# Nanobody substitutions against an integrase DNA-binding domain

The surface covered by the binder is a set of β-strands, bordered by loops and a helix, that mixes basic side chains with nonpolar ones. It belongs to an integrase DNA-binding domain-containing protein from unclassified Betaproteobacteria, and the sequence used may be only one domain of that protein.

Target: MNLSDAAIRRAKTPSKPTKLSDGLGLYLYMTPAGGKLWRFKYRFHGKEKVMSFGGYPDVPLAEARNFRDAARRLVARQLDPMAVRKEQEAAARFAMSNSFAAVARQWWHHWKADRTEKHTQSVLIDA

Starting nanobody (VHH): QVQLQESGGGLVQAGGSLRLSCKASGISFIFDEMTWYRQAPGKERELVALIITGEGPWTVDSVKGRFTISRDNVQNTVYLEMNNLKPEDTAVYYCNAFDDRDGESYWGQGTQVTVSS

All structures here are predicted, and every statement about binding is computed from them rather than measured. Numbering runs sequentially along each chain and follows no antibody scheme. Each design is made from, and compared with, the best one so far, called the template. The first template is the starting nanobody, which has no reliable modelled position on the target.

## E55Q

Binder E55, in CDR2, has no assignable contacts at this stage. Once E55Q removes its charge, the binder is predicted to grip the target about as tightly as the template does. Its placement remains uncertain, and E55 stays.

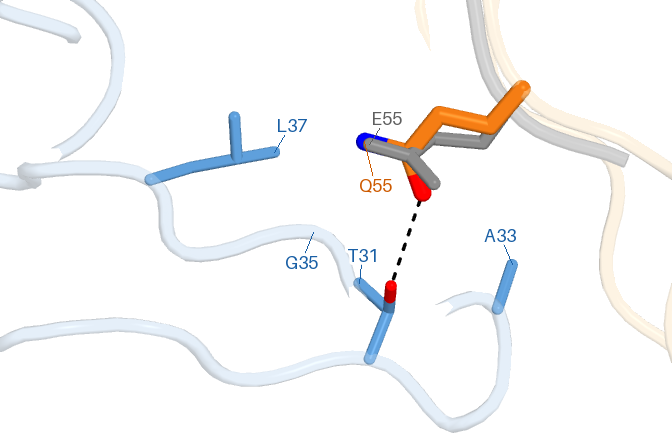
E55Q with target T31, A33, G35 and L37, showing the old side chain in gray, the new one in orange and target residues in blue. Here and below, any dashes link polar atoms that lie close in one sampled model; the description keeps to bonds found in a majority of the models.

## E33N

Binder E33, in CDR1, likewise has no known partner. The E33N substitution reduces predicted affinity for the target. Losing the negative charge may matter against a basic surface, but neither binder docks reliably enough to tell. E33 is retained.

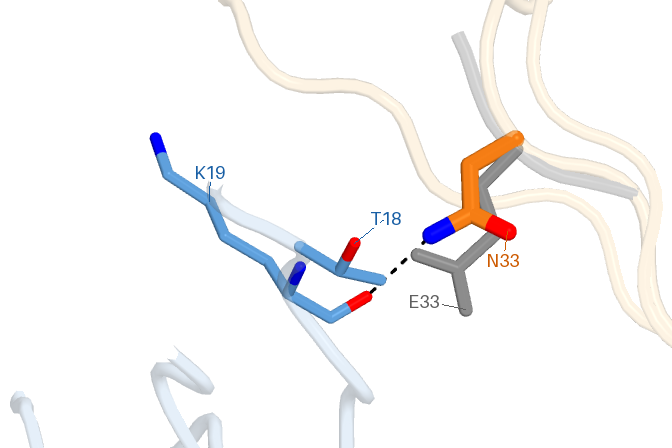
E33N with target T18 and K19, the old binder superposed on the new pose.

## G103M

Binder G103 lies in CDR3, and its contacts are also undefined. When G103M is introduced, the modelled complex is weaker. There is still no dependable pose to explain why, although a side chain here could restrict the loop or get in its way. The glycine stays.

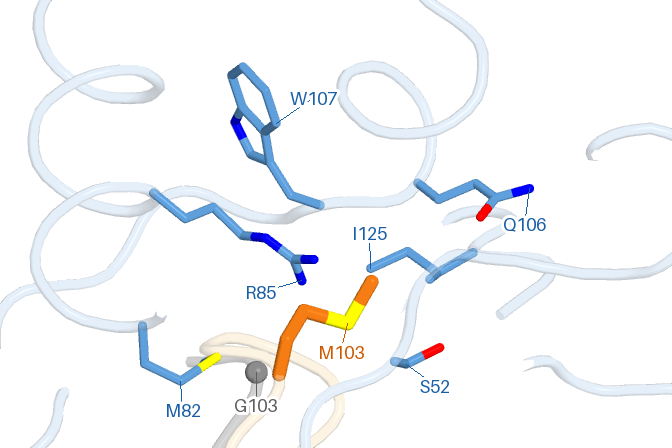
G103M with target residues including S52, M82 and R85, the old binder superposed on the new pose.

## D100K

This substitution reverses the charge of binder D100, a CDR3 residue with no established contacts. Computationally, the binder carrying D100K compares very favorably with the template, and it becomes the new template.

A credible pose now emerges, in which K100 only grazes target S52 and M82. Such light contact does not explain so large a gain. One possibility is that removing an aspartate from an acidic CDR3 lets the loop settle into a shape that suits the target.

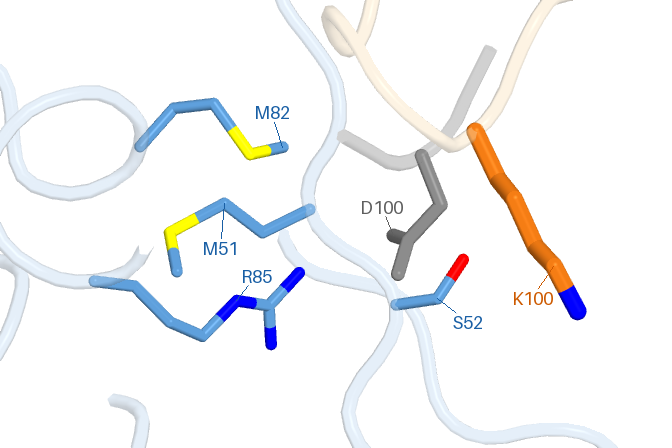
D100K with target M51, S52, M82 and R85.

## F98L

Binder F98, in CDR3, packs against target R39 and V50. Once F98L is made, the binder is expected to hold the target about as tightly as the template does.

L98 only brushes those residues. Elsewhere, binder E33 loses its hydrogen bond and packing with target Y29, and binder I52 leaves target T31. These losses cost surprisingly little, which suggests that a smaller hydrophobic side chain can suffice. With no clear gain, F98 is kept.

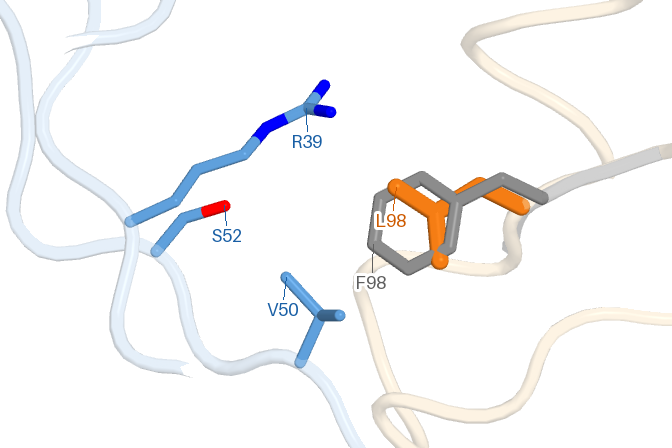
F98L with target R39, V50 and S52.

## D102Y

Binder D102, in CDR3, lightly touches target K49, M82 and K86. The D102Y substitution sharply reduces predicted affinity and is dropped. The binder no longer docks reliably. A small acid between lysines may be more useful than its slight contacts imply, or the ring may simply not fit.

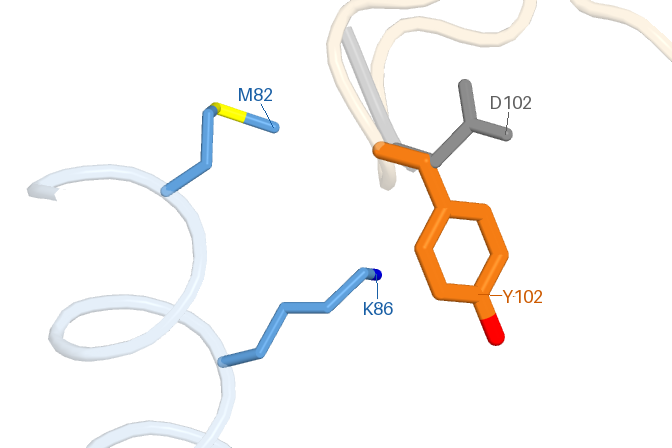
D102Y with target M82 and K86.

## E33Y

In the current template, binder E33 forms a salt bridge with target R39 and both hydrogen-bonds to and packs against target Y29. When E33Y is introduced, the predicted complex is much weaker, and the pose becomes uncertain. Tyrosine can hydrogen-bond but offers no charge to the arginine, a likely reason for the loss. The template is unchanged.

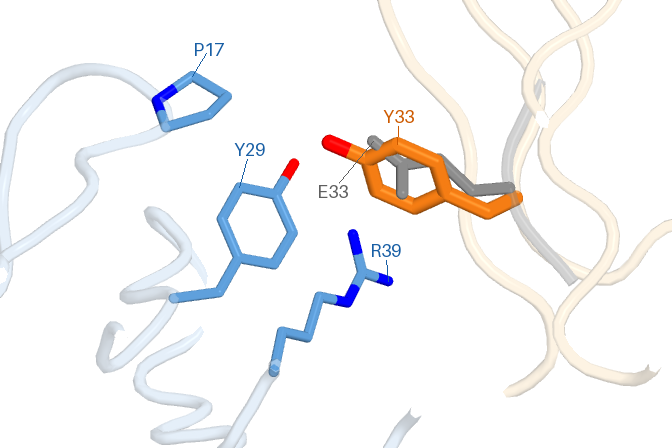
E33Y with target P17, Y29 and R39, the variant superposed on the earlier pose.

## E33W

Tryptophan now replaces the same binder glutamate, the partner of target Y29 and R39. Computationally, the binder carrying E33W compares very unfavorably with the template and has no settled placement. Asparagine, tyrosine and tryptophan differ widely in size but all lack the negative charge, which points to the salt bridge as the important feature. E33 stays.

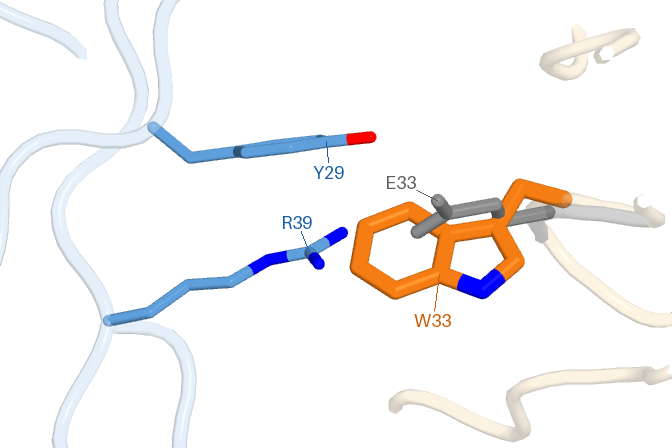
E33W with target Y29 and R39, the variant superposed on the earlier pose.

## W58T

Binder W58, in CDR2, packs against target loop residues S15, K16, P17 and P32 and hydrogen-bonds to the S15 backbone. Once W58T is made, the binder is predicted to grip far more loosely than the template, and no trustworthy pose remains. Threonine is probably too small to replace an indole that spans both loops. W58 is retained.

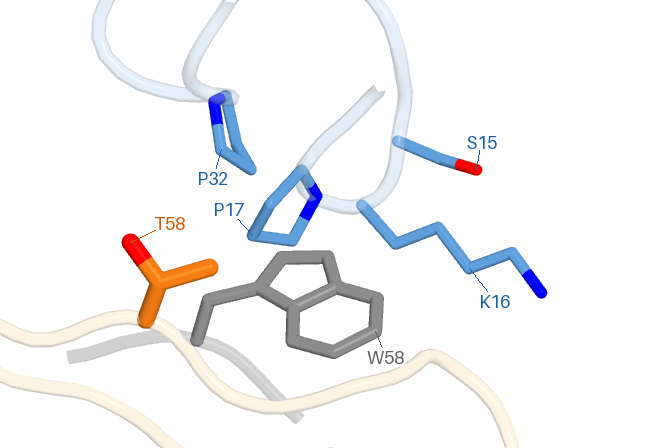
W58T with target S15, K16, P17 and P32.

## R101Y

Binder R101, in CDR3, hydrogen-bonds through its backbone to K86 in the target helix. The R101Y substitution enhances predicted affinity and is carried forward, giving a D100K+R101Y template.

Y101 keeps the backbone bond and adds packing against K86, while the pose shifts and binder I52 loses contact with target T31. The likely benefit is that a neutral ring can rest on the lysine's aliphatic chain, where arginine brings two positive charges together.

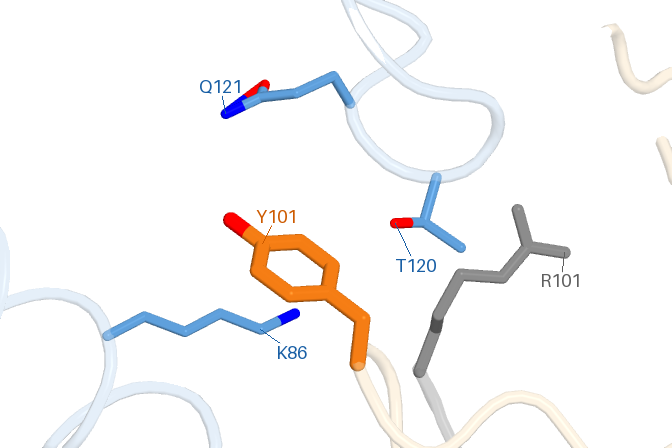
R101Y with target K86, T120 and Q121.

## L50T

Binder L50, in CDR2, packs against target P17. When L50T is introduced, the modelled complex is much weaker. The pose shifts, and T50 makes no consistent contact with the target. The shorter, more polar side chain presumably cannot supply the nonpolar surface that suits proline, so L50 stays.

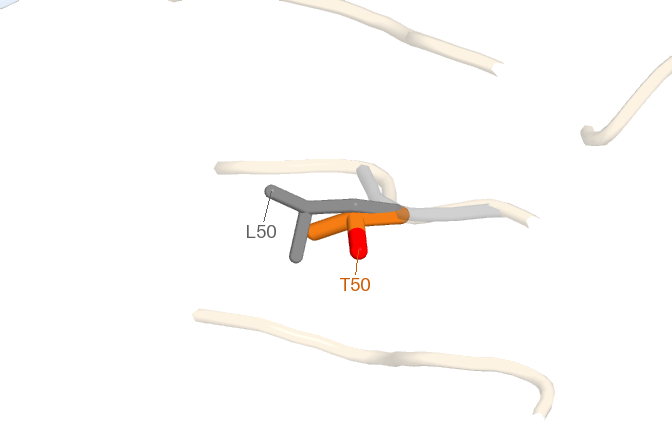
L50T, the old binder superposed on the new pose, with no target residue close enough to draw.

## E104L

Binder E104, in CDR3, forms a salt bridge with target K47 and packs against target K49. Computationally, the binder carrying E104L compares favorably with the template, which now becomes D100K+R101Y+E104L.

The pose shifts, and L104 packs against both lysines. An exposed salt bridge often contributes little because water competes for the charges, so covering the lysines' hydrocarbon stems plausibly outweighs its loss.

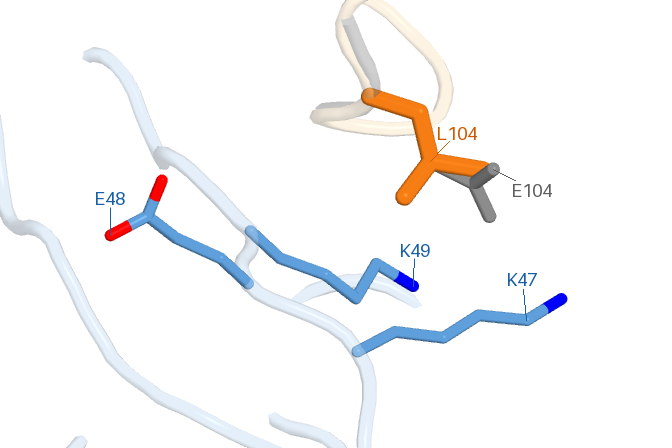
E104L with target K47, E48 and K49.

## G103E

Binder G103 now makes a backbone-to-backbone hydrogen bond with V50 in a target strand. Once G103E is made, the binder is expected to hold the target much more loosely than the template, and its position becomes unreliable. Methionine also scored below glycine, so this close backbone approach may leave no room for a long side chain, charged or neutral. G103 is kept.

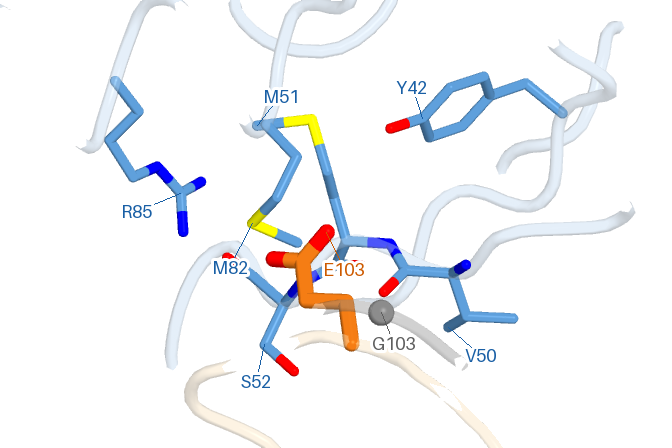
G103E with target residues including V50, M51 and S52, the variant superposed on the earlier pose.

## W58K

Binder W58 still lies against target S15, K16, P17 and P32, with its hydrogen bond to the S15 backbone. The W58K substitution reduces predicted affinity and is not kept. The binder adopts a different pose, with K58 against target A33, G34 and G35. Like threonine, lysine lacks the broad, flat ring that these proline-bearing loops appear to favor.

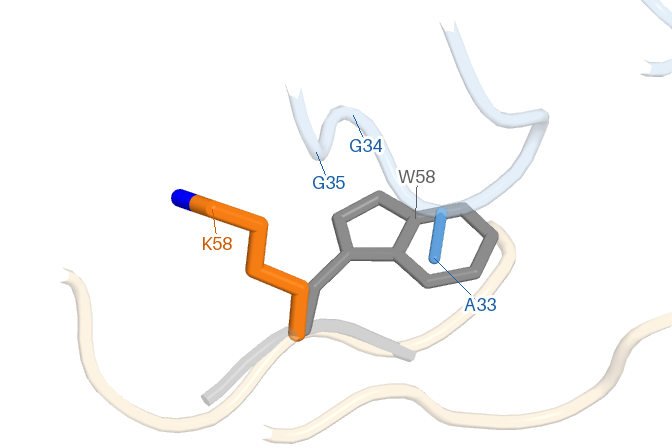
W58K with target A33, G34 and G35, the old binder superposed on the new pose.

## F98Q

Binder F98 continues to pack against target R39 and V50. When F98Q is introduced, the predicted complex is weaker. Q98 only skims V50, and binder W58 loses its packing against target S15. Leucine also made light contact here yet was tolerated, albeit in an earlier template, so hydrophobic character seems to count for more than the ring itself. F98 stays.

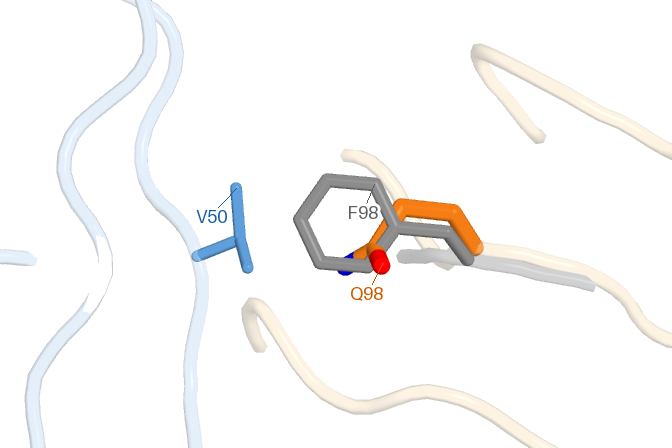
F98Q with target V50, the old binder superposed on the new pose.

## L50D

Aspartate replaces binder L50, which rests against target P17. Computationally, the binder carrying L50D compares unfavorably with the template, which is retained. D50 still packs against P17, so the contacts alone do not explain the drop. Together with L50T, it suggests that a small polar group is a poor match for the proline ring.

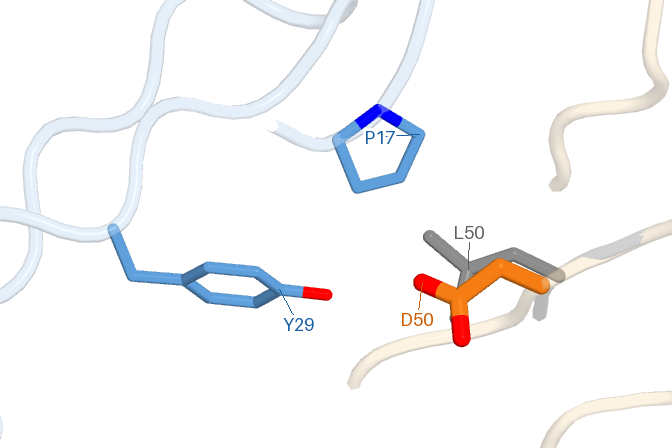
L50D with target P17 and Y29.

## The resulting nanobody

The best design overall is D100K+R101Y+E104L, with all its substitutions in CDR3. It is predicted to bind far better than the starting nanobody, though confidence in its modelled interface is only moderate.

Final sequence: QVQLQESGGGLVQAGGSLRLSCKASGISFIFDEMTWYRQAPGKERELVALIITGEGPWTVDSVKGRFTISRDNVQNTVYLEMNNLKPEDTAVYYCNAFDKYDGLSYWGQGTQVTVSS

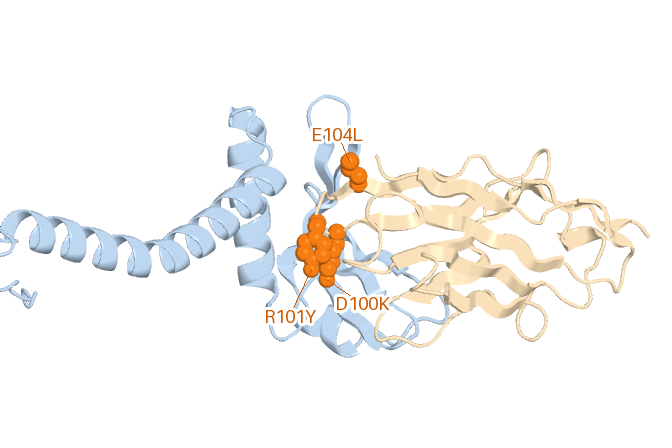
The final complex, with the target in pale blue, the binder in pale orange and the side chains that differ from the start as orange spheres.

## What the predictions favor on this target

Against the target's loops, the predictions favor broad or nonpolar side chains. Binder W58 covers target S15, K16, P17 and P32, while binder L50 and framework L47 meet P17. Binder E55 hydrogen-bonds to target T31 and packs against T31 and A33, but neither its importance nor that of L47 is established.

On the strands, the models favor glutamate at binder position 33, paired with target R39, and a hydrophobic residue at 98, against target R39 and V50. Binder D102 and G103 make backbone hydrogen bonds to target K49 and V50, respectively, and both appear to need to stay small.

The target's lysines do not all call for acidic partners. Leucine at binder position 104 is preferred to glutamate beside target K47 and K49, and tyrosine at 101 is preferred to arginine beside target K86. Lysine is strongly favored over aspartate at binder position 100, although it has no steady contact in the final model.

In the binder, the predictions argue against removing the charge at 33, replacing the tryptophan at 58, placing polar residues at 50 or 98, and adding bulk at 102 or 103.